Side-chain changes in a minibinder for a Hymenobacter thioredoxin

The target is a thioredoxin from Hymenobacter, or possibly one domain of that protein. Its binding site spans strands, a neighbouring helix and several loops, and the binder is a helical protein of 71 residues.

Target sequence: MPFSPPSPALSSDTAVLLVLLAPASEAQQQTHVAASLRALQRRLGTAVRVMKIDEARHPTVVRSFGTPELPACVLVRQGVELWRQQGLPEDEASVTRLLAAAGPA

Starting binder sequence: MSIIEKLLEIAKKGFLKALKMGEKKAEKLMIKVFQKIAELIEKYGVEDADKVFKYVDELFKKLKKKLEKKQ

This is the structural model for those sequences.
């Protein structure tokens, strides 16, 4: 009889970074944002999951966050908002702050 | 019941609860519901997340419309 662990990884309390995006008017801007978010996800590893939320697709939800401008980021874990920022976290200092906010301390 | 159906049920339950609240509390509840749904989508690797977010956005629209008619 094969023994298989039943394991969904349900115990992971991975934080989610919601990235709220304004509609892009140019393909060049869309490509830049996508590359930035891909690079961001790689630097965050498994500590934080990046989720893109487009105002063009989900306008009422995005506007309800009440951020003064887009793009903006909102970090959540276990239904609690830990942190938010205007703009994308593109430099090392921003990524370090994000990882610190997501981590245990 | 599929994970998508469970997520839609969470959204609907939150919406029905929000309808019993004042405007500020209702909007805060729906934002918390959306954030919880986003966490579950990432936790379980849900591929068809856009369908769930569209449903939540529609519930936000309905909520705002109903709260406006009270005032």

The target's strands present Val16, Leu18, Arg49, Met51, Ile53 and Val76, while Arg57 and His58 lead into the helix bearing Thr60, Val61, Ser64 and Phe65. The starting binder meets this surface with its second and third helices. All structures and binding effects here are computed, and none has been measured. Each mutant is built from the best design so far and compared with it, and every substitution is in the binder.

1. What happens when Phe34 is changed to Trp? Result: The predicted effect is negative, and the starting design stays. Phe34, on the second helix, rests against target Ile53, Val61 and Phe65, whereas the mutant cannot be placed reliably on the target. The larger indole may not fit this hydrophobic patch, though that is an inference without a dependable structure.

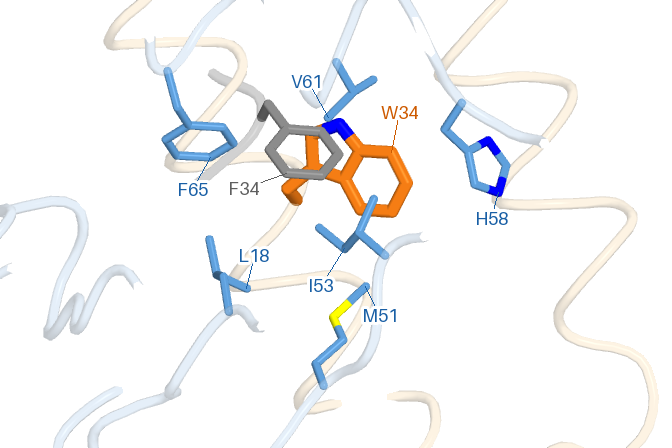
Phe34 to Trp near target Ile53, Val61 and Phe65, with the old side chain gray, the new one orange and target residues blue, as in all the close-ups. In every panel, a dashed line is a polar contact in that particular model; some don't hold up in repeat predictions, and the text doesn't count them.

2. How does a mutant combining Glu42 to Ile, Asp57 to Tyr and Phe60 to Tyr fare? Result: It is predicted to be harmful and is set aside. Before the change, Glu42 forms a salt bridge with target Arg49, Asp57 hydrogen-bonds to the backbone of target Thr60 and Val61, and Phe60 lies against the same helix. Afterwards the binding arrangement is uncertain. Replacing a small carboxylate with a bulky ring at 57 could disturb the backbone bonds, but no substitution can be singled out.

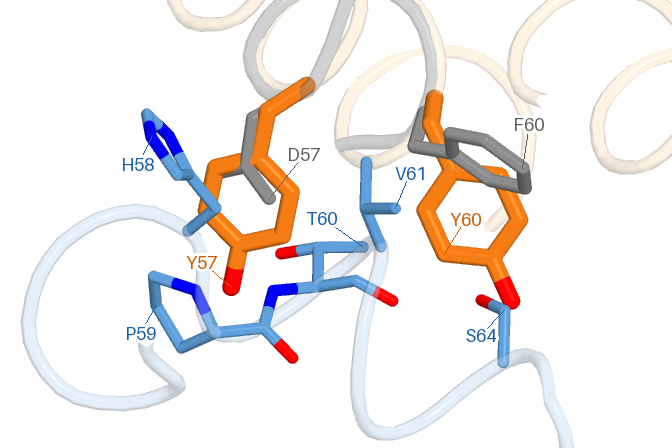
Asp57 to Tyr and Phe60 to Tyr near target Thr60, Val61 and Ser64, with the mutant overlaid on the earlier design's pose.

3. What about Ile31 to Lys, Lys43 to Glu and Asp57 to Glu together? Result: The predicted effect is strongly positive, and this becomes the best design so far. Lys31 keeps isoleucine's contacts with target Ser64 and Phe65, although it brings a positive charge near target Arg84. Where Lys43 only grazed target Ser12, Glu43 rests against it and hydrogen-bonds to target Thr14. Glu57 retains the backbone bonds, reaches target Pro59 and adds a hydrogen bond to the Thr60 side chain.

Elsewhere, binder Lys6 and Leu40 now meet target Leu10, while binder Asp50 loses its bond to target His58. A closer hold on the target's N-terminal loop may contribute, but for now the credit belongs to the combination.

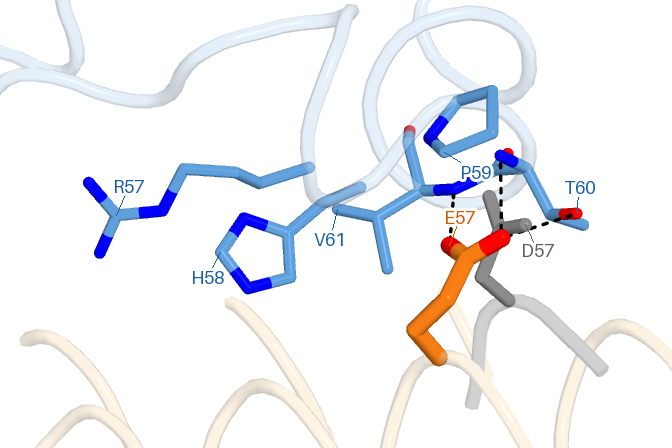
Asp57 to Glu beside target His58, Pro59, Thr60 and Val61.

4. What follows from Phe34 to Tyr, Gln35 to Leu and Glu43 to Arg? Result: These substitutions are predicted to be very harmful and are dropped. Phe34 had been sitting among hydrophobic residues, Gln35 against target Phe65 and Val76, and Glu43 bonded to target Thr14. The mutant has no trustworthy placement. Tyrosine could bury an unpartnered hydroxyl, and arginine cannot accept hydrogen bonds as glutamate does, but these remain possibilities.

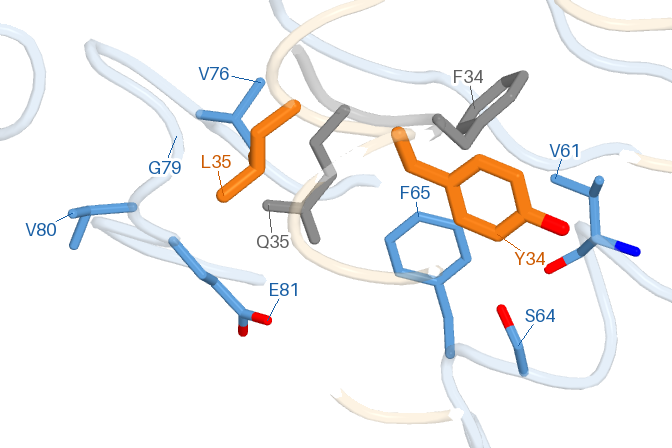
Phe34 to Tyr and Gln35 to Leu near target Val61, Phe65 and Val76, with the mutant superimposed on the earlier design's pose.

5. Where do Leu7 to Val, Gln35 to Ser and Glu39 to Leu lead? Result: The predicted effect is strongly negative, so the third mutant remains the best design so far. Leu7, on the first helix, only brushes target Leu10, and Gln35 covers target Phe65 and Val76. Glu39 hydrogen-bonds to the backbone of target Arg77, Gln78 and Gly79, which a leucine side chain cannot do. That loss is a plausible cause, but the substitutions come together and the modelling settles on no reliable complex.

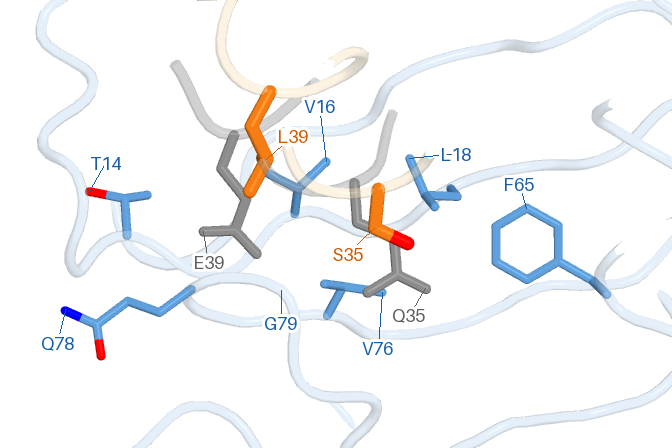
Glu39 to Leu and Gln35 to Ser near target Phe65, Val76, Gln78 and Gly79.

6. What do Lys31 to His, Ala38 to Phe and Leu40 to Met do? Result: The set is predicted to be very harmful and is not kept. Originally Lys31 lies against target Ser64 and Phe65, Ala38 against target Met51, and Leu40 against target Leu10 and Ser11. How the mutant would dock is unclear. If a methyl group already reaches Met51, a phenyl ring may have no room, though Phe38 is not tested alone.

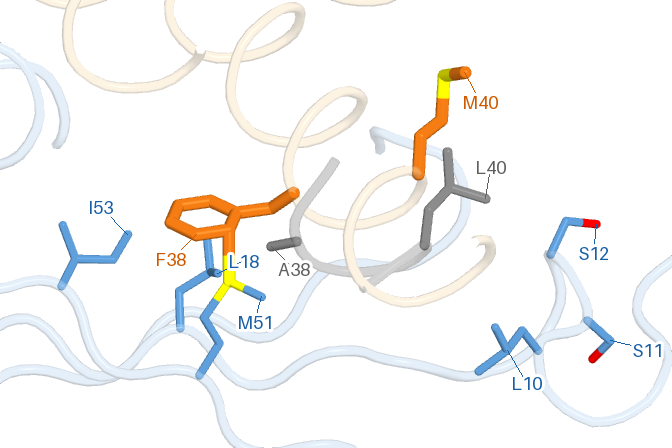
Ala38 to Phe and Leu40 to Met near target Leu10, Ser11 and Met51.

7. What does Glu57 to Asp do on its own? Result: The predicted effect is negative, and Glu57 stays. Both acids hydrogen-bond to the backbone of target Thr60 and Val61, at the start of a helix, where exposed amide groups suit a carboxylate. Aspartate touches target Val61 but no longer reaches Pro59. Glutamate's extra methylene seems to give a better fit, suggesting that it contributed to the third mutant's gain.

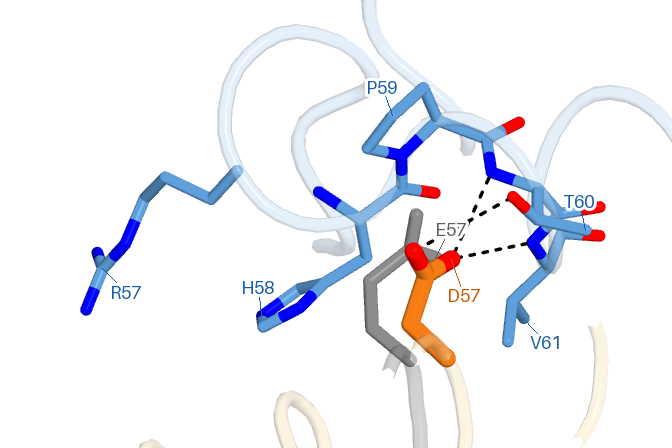
Glu57 to Asp beside target Pro59, Thr60 and Val61.

8. How does Lys54 to Asp, on the third helix, compare? Result: It is predicted to be helpful, and this mutant is now the best design so far. Lysine made only glancing contact with target His58. Aspartate forms a salt bridge with target Arg57 and hydrogen-bonds to His58 through both side chain and backbone, while binder Asp50 settles against that arginine. The gain probably comes from replacing a positive charge near Arg57 with an acid that can engage both target residues.

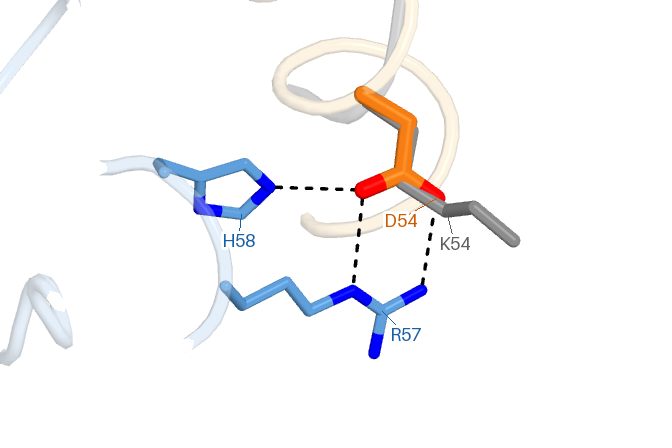
Lys54 to Asp next to target Arg57 and His58.

9. What comes of Tyr44 to Met, Asp50 to Pro and Lys61 to Ala? Result: The predicted effect is strongly negative, and none is carried forward. Tyr44 leans on target Leu10 and hydrogen-bonds to the backbone of target Ser11, whereas methionine makes no lasting contact. Pro50 gives up the salt bridge with target Arg57 and makes a backbone bond to target His58. Position 61 stays marginal, and binder Glu42 loses its salt bridge. A looser hold on the loops could explain the decline, as could proline's effect on the third helix.

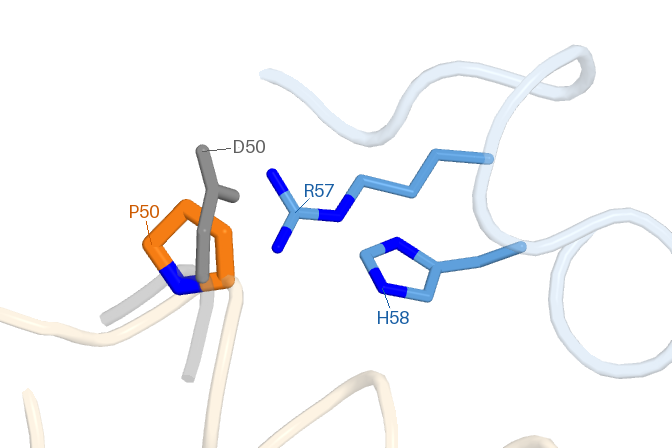
Asp50 to Pro next to target Arg57 and His58.

10. With Asp54 in place, what is the effect of Glu57 to Asp? Result: It is again predicted to be harmful, so glutamate is retained. The backbone bonds survive, but the contact with target Pro59 and the hydrogen bond to the target's Thr60 side chain disappear. Binder Lys31 also leaves target Ser64. Since mutant 7 kept that Thr60 bond and still declined, the shorter reach toward Pro59 is the more consistent explanation.

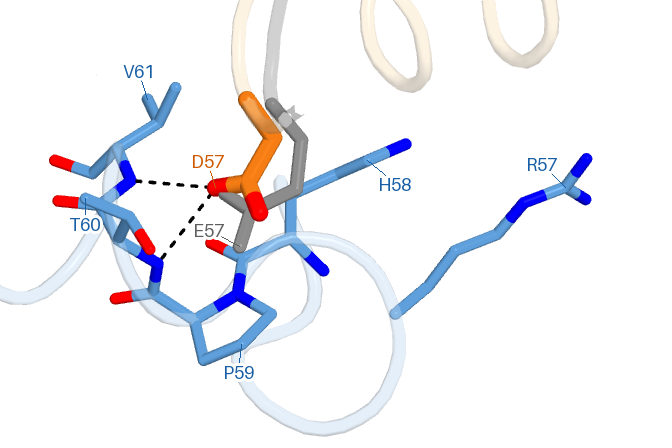
Glu57 to Asp beside target His58, Pro59, Thr60 and Val61.

11. How does the design respond to Asp50 to Asn? Result: The predicted effect is neutral, and Asp50 stays. Asparagine still rests against target Arg57 but cannot form the salt bridge. The charge at 50 therefore seems dispensable when the shape is preserved, perhaps because binder Asp54 already pairs with that arginine.

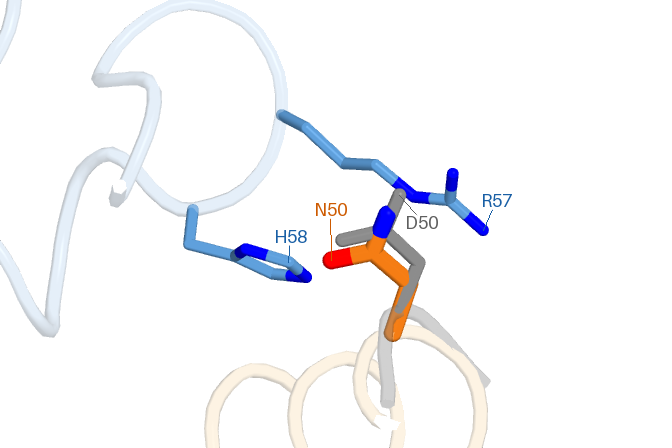
Asp50 to Asn next to target Arg57 and His58.

12. And Glu42 to Asp, on the second helix? Result: This substitution is predicted to be very harmful and is discarded. Aspartate keeps the salt bridge with target Arg49 and the contact with target Val16, but loses target Met51, as does binder Ala38. Charge alone is evidently not enough. The longer side chain probably matters because it also covers the hydrophobic strand surface.

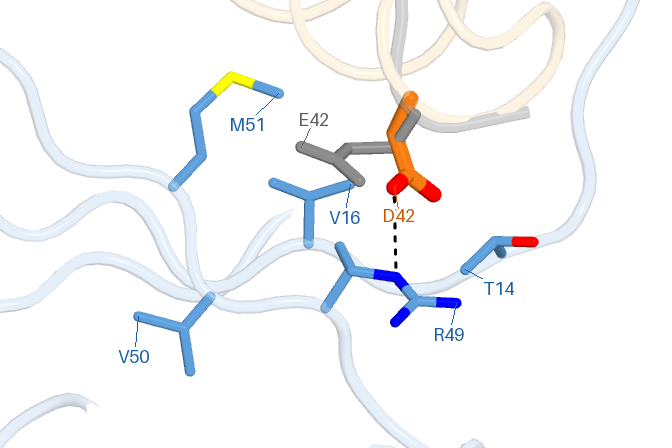
Glu42 to Asp near target Val16, Arg49 and Met51.

13. What is the combined effect of Ala49 to Tyr, Glu57 to Asp and Phe60 to Met? Result: The combination is predicted to be harmless but brings no gain, so it is not adopted. Tyr49 reaches target Met51, where alanine made no regular contact. Asp57 again misses target Pro59, and Met60 keeps target Thr60 and Val61 but loses Ser64. Because Asp57 alone is unfavorable, one or both of the other substitutions may compensate.

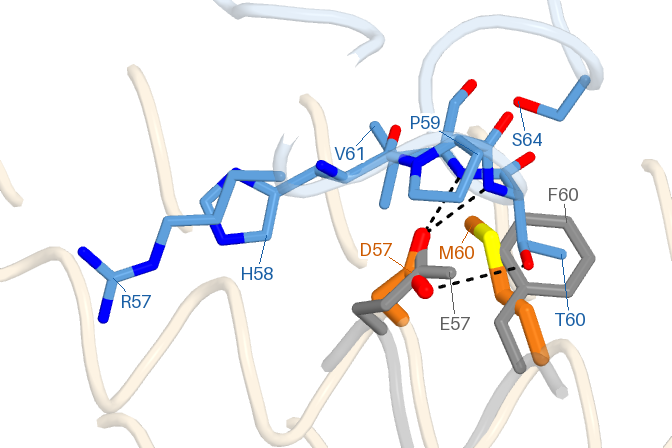
Glu57 to Asp and Phe60 to Met near target Pro59, Thr60, Val61 and Ser64.

14. What happens with Asp50 to Trp? Result: The predicted effect is strongly negative, and aspartate remains. Close contact and a salt bridge with target Arg57 give way to a faint touch. Asparagine showed that the charge can go, so the likelier problem is a bulky ring that cannot sit where a small polar group does.

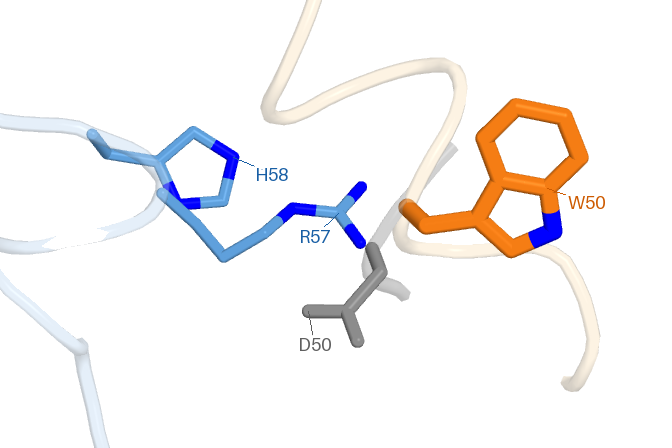
Asp50 to Trp next to target Arg57 and His58.

15. How do Gln35 to Asn, Phe53 to Tyr and Glu57 to Asp fare together? Result: They are predicted to be very harmful and are left behind. Asn35 leaves target Phe65 and hydrogen-bonds to the backbone of target Gly79. Tyr53 keeps target Met51 and His58 but loses Ile53, while Asp57 loses target Pro59. Binder Asp54 also gives up its backbone bond to His58. New polar contacts apparently fail to offset the thinner hydrophobic packing, although the blame cannot be divided.

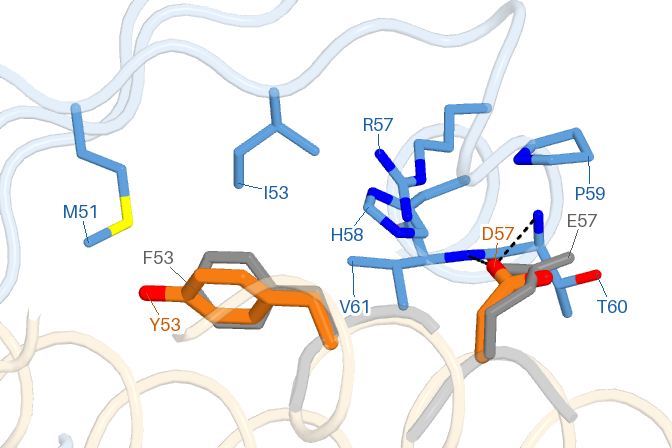
Glu57 to Asp and Phe53 to Tyr near target Met51, Ile53, His58 and Pro59.

16. What does Glu42 to Gln do? Result: It is predicted to be harmless, with no advantage, so Glu42 stays. Glutamine loses the salt bridge but still lies across target Val16, Arg49 and Met51. Binder Ala38 leaves Met51 here too, so that loss alone cannot explain mutant 12. Taken together, the two mutants suggest that length matters more than charge at 42.

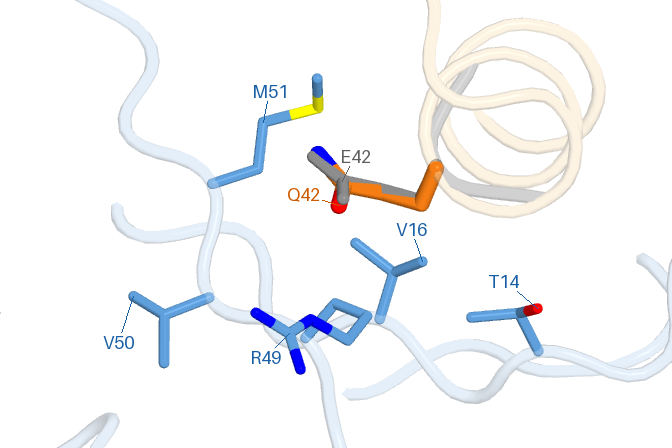
Glu42 to Gln near target Val16, Arg49 and Met51.

17. What is the effect of Asp54 to Glu? Result: The predicted effect is negative, and Asp54 is kept. Glutamate preserves the salt bridge with target Arg57 but loses the hydrogen bonds to target His58, and binder Asp50 no longer nestles against the arginine. Here the shorter acid seems better placed to engage both target residues.

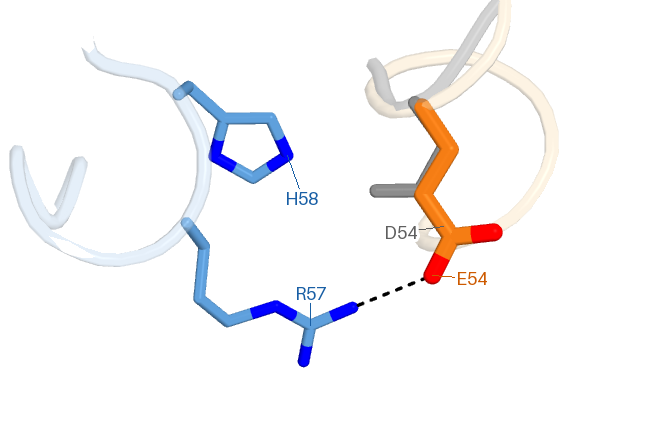
Asp54 to Glu next to target Arg57 and His58.

The best design overall is mutant 8, which carries Ile31 to Lys, Lys43 to Glu, Lys54 to Asp and Asp57 to Glu. Its interface is modelled with confidence, and it is predicted to bind far better than the starting design.

Final binder sequence: MSIIEKLLEIAKKGFLKALKMGEKKAEKLMKKVFQKIAELIEEYGVEDADKVFDYVEELFKKLKKKLEKKQ

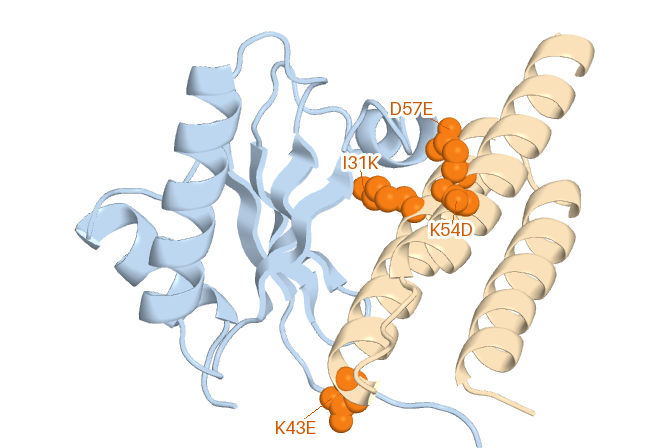
The whole final complex, with the target pale blue, the binder pale orange and the side chains that differ from the start shown as orange spheres.

What does this target want from a binder? The predictions favor a hydrophobic centre, with binder Phe34, Ala38, Ile41, Phe53 and Phe60 covering target Leu18, Met51, Ile53, Val61 and Phe65. Around it, binder Glu39 bonds to the backbone of target Arg77 to Gly79, while Leu40, Glu43 and Tyr44 hold the target's N-terminal loop. Among these positions only 34 is tested alone, so the evidence for the others is less direct.

At the polar positions, the predictions favor the right length: Glu or Gln at 42 to span target Arg49 and Met51, Asp or Asn at 50 against target Arg57, Asp at 54 for target Arg57 and His58, and Glu at 57 to cap the target helix. They disfavor Trp at 34 or 50, Lys or Glu at 54, and shortening Glu42 or Glu57 to Asp, even though the charge is preserved.